An antibody directed at a small, acidic, cysteine-rich protein faces a problem of fit. Hydrophobic side chains lie among charged and polar ones, so the antibody loops must cover the former without denying the latter their hydrogen bonds. The target here was a bacterial DUF3330 domain-containing protein, possibly a single domain of it, and the binder was an antibody Fv. Every structure and binding outcome below came from prediction, with nothing measured.

Target: MTPRYAILTCPVCWNEIELDDKTITYNFKEYIFTFCSQECYNKFNEEPNYYIEIMLSSINHKCSCGGNCCCNE

Starting Fv: VH: QVQLVESGPEMRKPGESLKISCKTSGYSSTYHFIAWVRQLPGKGLQWMGIIYLRSGEARYHPSVQGHVTMSTDSSLTTAYLQWSSLKASDTGIYYCARANLYELEPLIMDSWGQGTLVTVSS VL: DIQLTQSPDSLAVSLGERATINCKSSQSLLFRSTQRNYLAWYQHKSGQPPKLLFFWASTRASGVSDRFSGSGSGTDFTLTIDNLQAEDVALYYCQHLKGSPKNFGQGTKLEIK

The predicted pose of the binder on its target:
């Protein structure tokens, strides 16, 4: 079982999200996408792959470069 | 290794149009968020908004909404900032910056262009 | 909209001494879910682009001297520069990263006394 990583920036409005028990989420592979509103979630559902690509292409992975790890940007 | 190179200084009169550019290089340039930040005379830095280069979709600070337009070129490697009608109050330095998600959270401006001086005077 | 107020507007500090710059937010920048404060600090030297110093209030960006430190939580934040050097003369800005618009503070000018 692979843990999922929450993306705390809304894919639609690009604003930062503080999680609470009412936060709308969407699971994709190892990620949990979060949304600031129902309106943003509805827009996301019109073209999910478009918004997923926006967020995943913009990740700057912090890593330890003591080995052969992910130190590309 | 990301590099952002902005277009050169511009001089204009009020009412004229202008388009300045920010060219990206150094990795897959088609997947950048580019923010625009300006510094007006005697003022501090002002965040103007952000664009996703691949789609051209943008978000604007309310104070510049409707006055400036952010866009991208067909190669999806250059961000543009443009005015259809400049004001003297637009005089200032305009920076572009790459914004990335850090640990899946905020978009942080971690690389900056050298700035474009825009002078608008009668 | 979240507003950031820096203090002082300017300060002069002797070489080798400590400079302290404060930033106050109109709303809390602490996200309870992550226990992080969504605030960044920038250094802006004349003739250069701004340089990121800190994000999450206290996380040092790559290439930033350990003489710099960021601290604070909620609405009150501090940038501290120990053992002040001539190269530290600059404008310093805080910026919030909690939604939009992502306003900067008005800036603080740091000079050598």

HC and LC denote the antibody's heavy and light chains, each numbered sequentially. Each candidate was compared with the parent sequence, the best design up to that point. The starting Fv could not be placed on the target with confidence.

## Candidate 1

HC Y102→F removed a hydroxyl from CDR-H3, LC R32→K exchanged cationic groups in CDR-L1, and LC G99→P stiffened CDR-L3. None of the original residues had a known partner. Predicted affinity fell. The pose remained uncertain, and the three effects could not be separated.

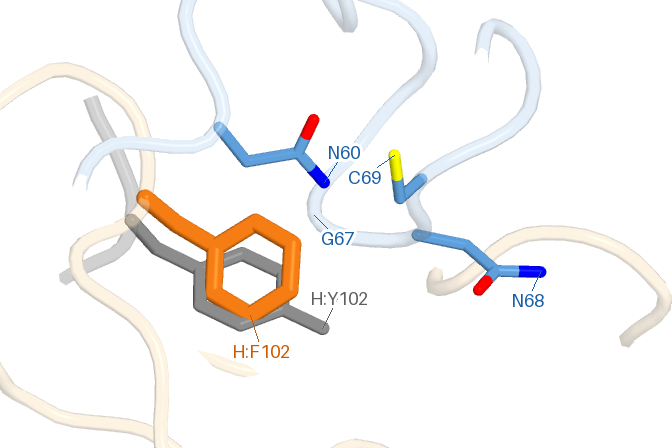
HC Y102→F near target N60, G67, N68 and C69, with the old side chain gray, the new one orange and target residues blue. These views use one predicted model apiece and draw its polar contacts as dashes; the text counts only contacts that most of the models share.

## Candidate 2

HC N100→G and HC L104→D altered CDR-H3, while LC K102→R altered CDR-L3, all at positions without established contacts. This candidate came out behind in the prediction and had no reliable pose. Added flexibility or a charge in place of leucine might have been responsible.

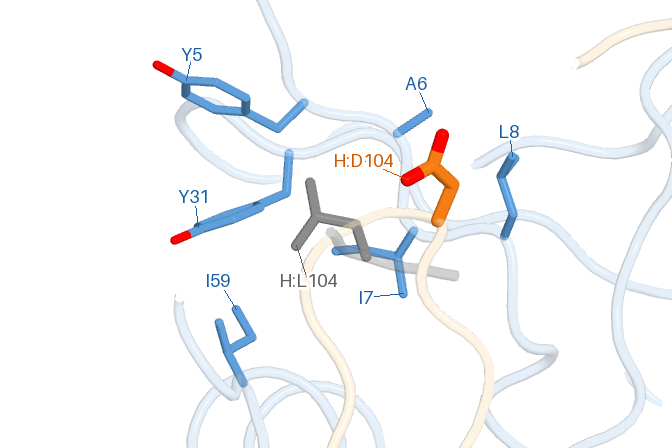
HC L104→D beside target Y5, A6, I7, L8, Y31 and I59.

## Candidate 3

HC L101→D alone replaced a CDR-H3 leucine, whose contacts were unknown, with a carboxylate. Predicted binding was weaker. No trustworthy pose emerged, but the isolated substitution suggested that this position preferred a nonpolar side chain to an acid.

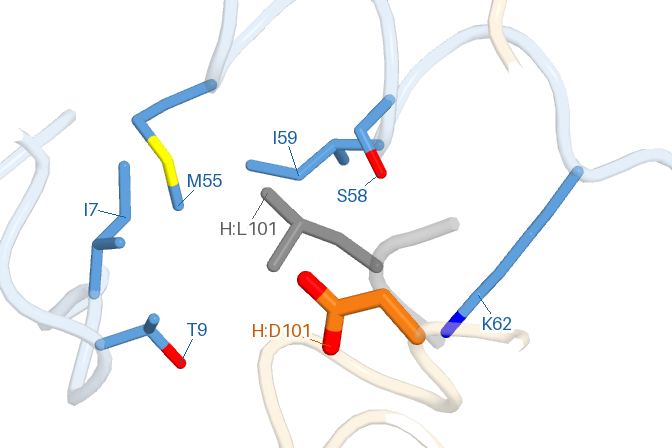
HC L101→D among target I7, T9, M55, S58, I59 and K62.

## Candidate 4

HC Y102→T and LC F31→S traded aromatic rings for small alcohols, and LC Y38→F removed a hydroxyl from CDR-L1. The old residues had no assignable contacts. Predicted affinity was lower, and with the complex still unresolved, no single substitution could be blamed.

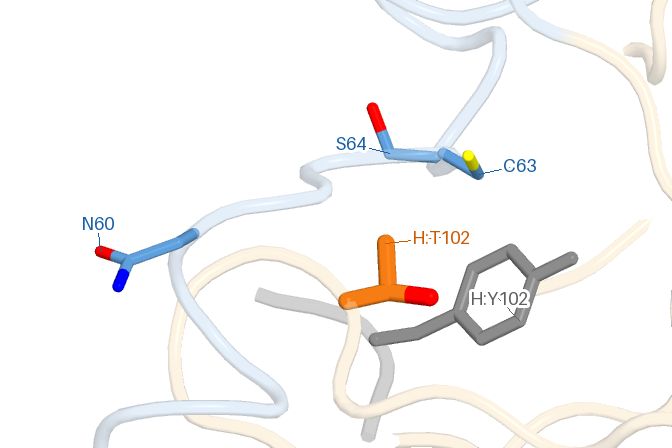
HC Y102→T near target N60, C63 and S64.

## Candidate 5

HC E57→Q neutralized an acid in CDR-H2, HC L107→I moved a side-chain branch in CDR-H3, and LC Y38→R added a positive charge. What these positions had touched was unknown. Predicted affinity was about the same, the pose stayed doubtful, and the parent sequence was retained.

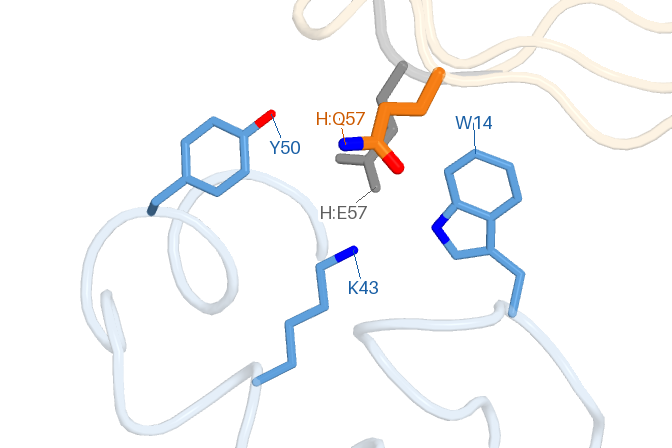
HC E57→Q with target W14, K43 and Y50.

## Candidate 6

HC I50→M replaced a branched CDR-H2 residue, as yet without a defined partner, with a longer and more flexible one. Predicted affinity dropped. There was no dependable pose to explain why, although shape may have mattered, since both residues are hydrophobic.

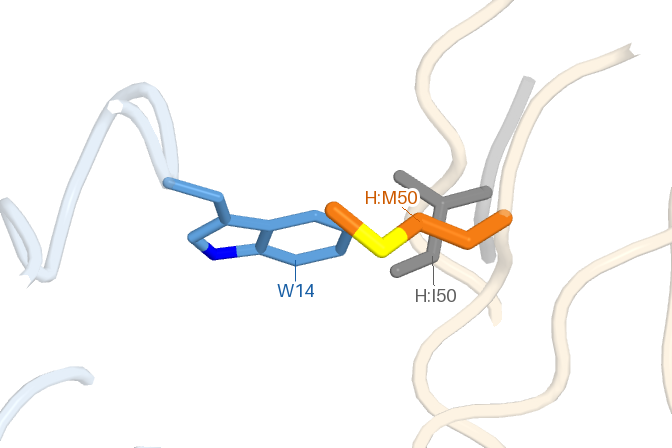
HC I50→M next to target W14.

## Candidate 7

HC Y31→S removed an aromatic ring of unknown placement from CDR-H1. Predicted binding was essentially unchanged, and the substitution was not kept. A tie between two uncertain complexes said little about the ring's value.

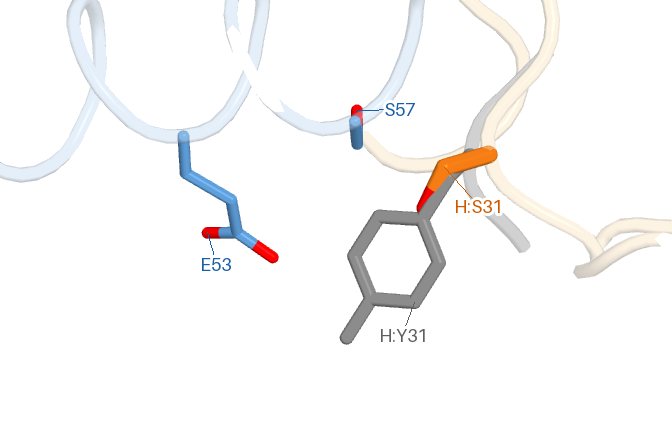
HC Y31→S near target E53 and S57.

## Candidate 8

LC Y38→P put proline into CDR-L1, replacing a tyrosine with no established contacts. The candidate came out roughly level in the prediction and was set aside. Again the pose was too uncertain to show whether a real interface would tolerate the change.

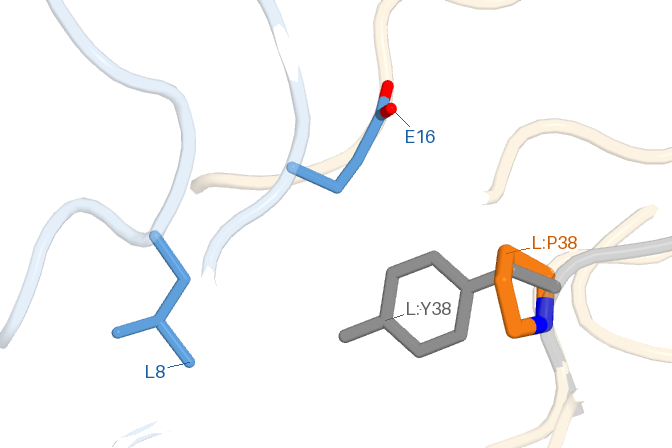
LC Y38→P with target L8 and E16.

## Candidate 9

HC I50→E and HC E57→I swapped a hydrophobic residue and an acid within CDR-H2, accompanied by LC K98→R in CDR-L3. None had known contacts. The prediction put this candidate behind, without a credible pose. Both replacements of HC I50 had now accompanied losses, though only methionine was tested alone.

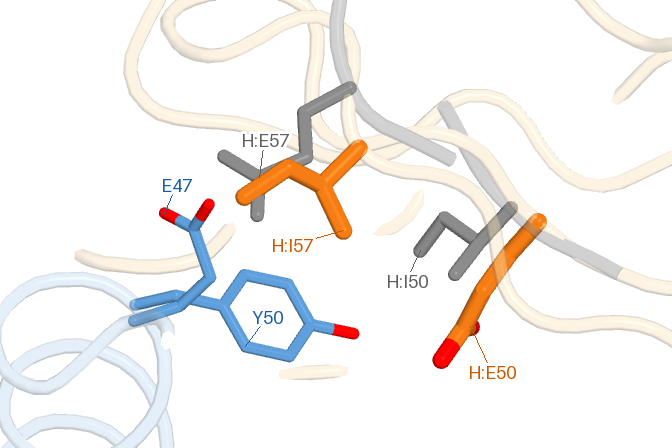
HC E57→I and HC I50→E with target E47 and Y50, the old binder laid onto the new pose.

## Candidate 10

HC S55→Y enlarged a CDR-H2 residue, HC Y102→R added charge to CDR-H3, and LC F31→S shrank a CDR-L1 residue. The original side chains could not be located on the target. Predicted affinity held about steady, no clear pose appeared, and the starting Fv remained the parent sequence.

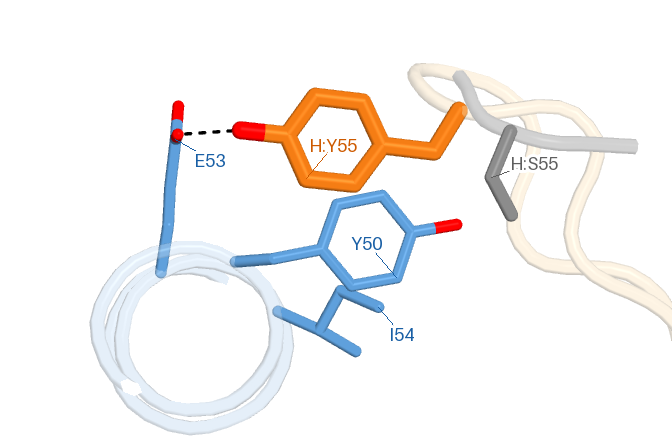
HC S55→Y beside target Y50, E53 and I54.

## Candidate 11

HC N100→T replaced a CDR-H3 asparagine, which had no defined contacts, with a β-branched alcohol. Predicted affinity rose, and the candidate became the parent sequence.

The complex now had a credible pose, in which HC T100 packed against target N60 and hydrogen-bonded to it. Threonine restricts the backbone more than asparagine or glycine does, so it may have steadied the loop while supplying a polar partner.

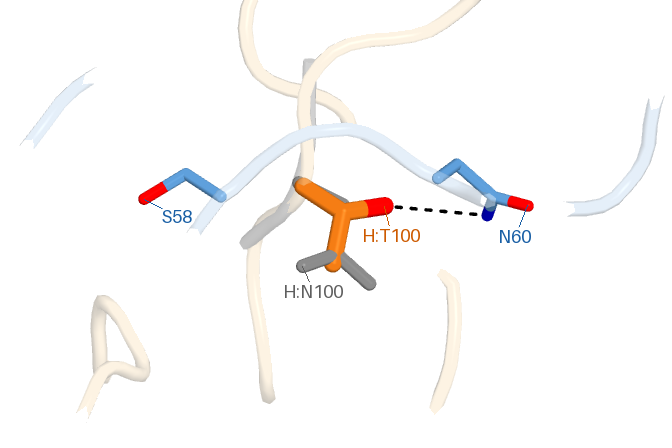
HC N100→T with target S58 and N60.

## Candidate 12

HC E103→H replaced a CDR-H3 glutamate that only grazed target S64. Predicted affinity hardly moved, so glutamate stayed. The histidine lay against target C63, but that contact brought no evident benefit, suggesting a peripheral position.

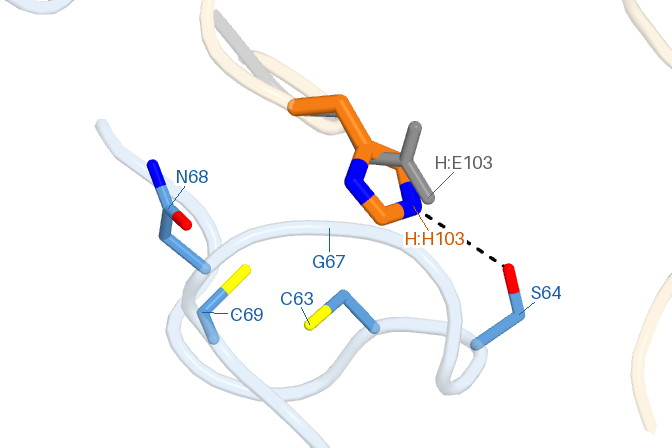
HC E103→H near target C63, S64, G67, N68 and C69.

## Candidate 13

This candidate combined HC E57→G, HC E103→W and HC L104→P. HC E57 had packed against target W14 and hydrogen-bonded to target Y50, while HC E103 had brushed target S64. HC L104 had contacted target Y5, A6, I7, Y31 and I59, and its backbone had hydrogen-bonded to that of target L8.

Predicted binding was weaker, and the pose became uncertain again. Glycine could not reproduce the glutamate's side-chain contacts, and proline lacks both leucine's reach and a backbone NH. Either change, or the bulky tryptophan, could have caused the loss.

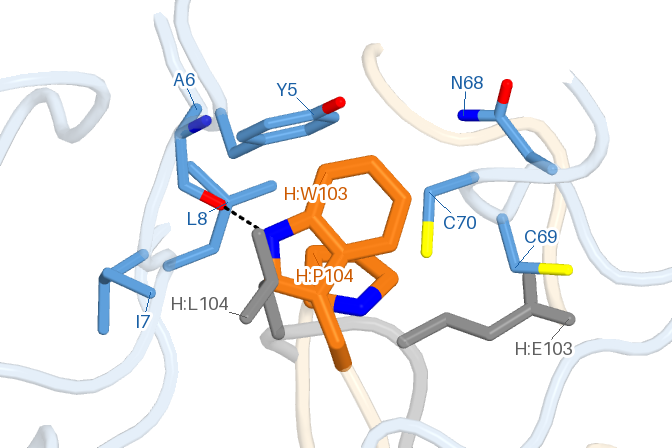
HC L104→P and HC E103→W with target Y5, A6, I7, L8, N68, C69 and C70.

## Candidate 14

HC E57→D, HC L107→I and LC F31→N were made together. HC E57 had engaged target W14 and Y50, HC L107 had lightly touched target T9 and E16, and LC F31 had rested against target E16, I17 and E18. The candidate came out ahead in the prediction, and all three substitutions entered the parent sequence.

The shorter HC D57 kept both of the glutamate's interactions, and HC I107 packed against target W14. LC N31 hydrogen-bonded to the backbone of target I17 and contacted target E18. LC K98 gained packing with target E16 and a salt bridge to target E18. Meanwhile, HC T100 lost its hydrogen bond to target N60, HC R54 its packing with target E53, and HC L104 its contact with target A6.

An amide may have suited this acidic stretch better than a phenyl ring. However, no substitution was isolated, and HC L107→I had also appeared in candidate 5 without a gain.

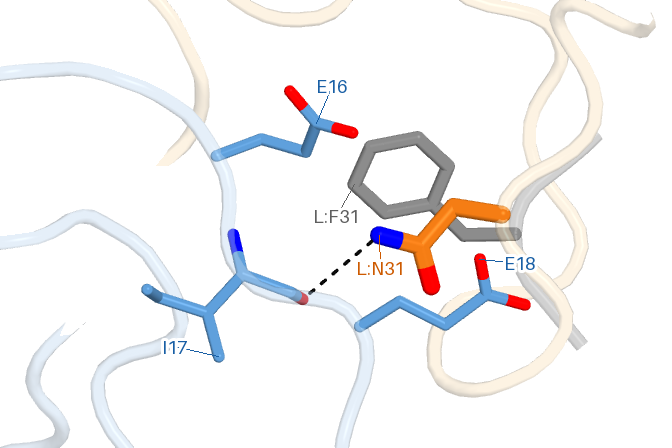
LC F31→N beside target E16, I17 and E18.

## Candidate 15

HC P106→L replaced a CDR-H3 proline that had packed against target E16. Predicted affinity was much higher, and the substitution was kept.

The leucine itself made only glancing contact with target T9 and E16, but the pose shifted. HC T100 recovered its hydrogen bond to target N60, the HC E105 backbone hydrogen-bonded to target T9, and HC I107 packed against that same threonine. HC L101 gave up its packing with target T9 and S58. The gain probably arose because removing proline's constraint let neighboring residues settle better.

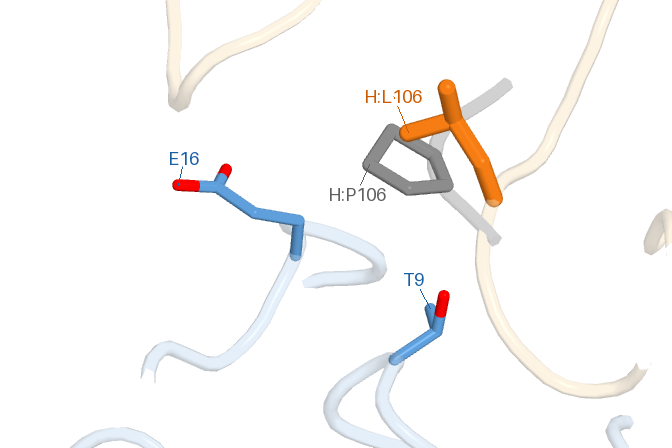
HC P106→L with target T9 and E16.

## What the predictions favored

Candidate 15 was the best overall, with a confidently modelled interface and far stronger predicted binding than the starting Fv. It carried HC E57→D, HC N100→T, HC P106→L, HC L107→I and LC F31→N.

Final Fv: VH: QVQLVESGPEMRKPGESLKISCKTSGYSSTYHFIAWVRQLPGKGLQWMGIIYLRSGDARYHPSVQGHVTMSTDSSLTTAYLQWSSLKASDTGIYYCARATLYELELIIMDSWGQGTLVTVSS VL: DIQLTQSPDSLAVSLGERATINCKSSQSLLNRSTQRNYLAWYQHKSGQPPKLLFFWASTRASGVSDRFSGSGSGTDFTLTIDNLQAEDVALYYCQHLKGSPKNFGQGTKLEIK

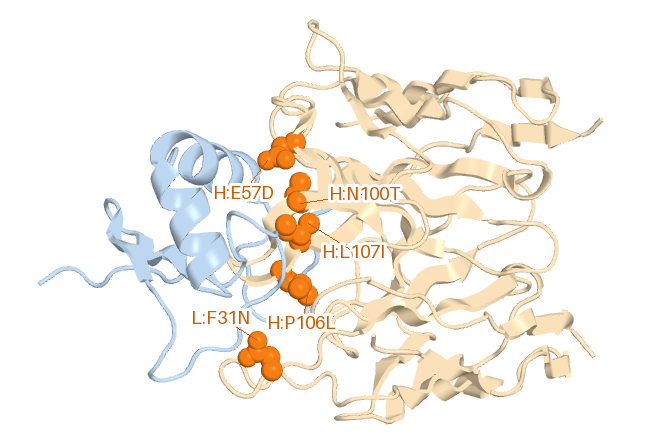
The final complex, with the target pale blue, the binder pale orange and side chains that differ from the start as orange spheres.

The predictions favored a CDR-H3 combining hydrophobic packing with backbone hydrogen bonds. HC L101 covered target M55 and I59 and paired with the backbone of target S58 and N60. HC L104 covered target I7, Y31 and I59 and paired with that of target L8. Target N60 took polar partners in HC T100, Y102 and D110.

Target W14 was surrounded by the aromatic and branched side chains of HC F33, Y52, I50 and I107, with HC D57 and R59 alongside. Nearby, HC S55 and D57 hydrogen-bonded to target Y50, and HC R54 formed a salt bridge with target E53. Target N15 to L19 was met largely by polar and basic groups, including LC N31, S33, K98, S100 and K102. Many of these contacts were never tested individually.

The clearest predicted preferences were threonine at HC 100 and leucine over proline at HC 106. Aspartate at HC 101 and methionine at HC 50 were each disfavored alone in the starting Fv. Acid or proline at HC 104 and replacement of HC Y102 also merited caution, although those changes were tested only in combination.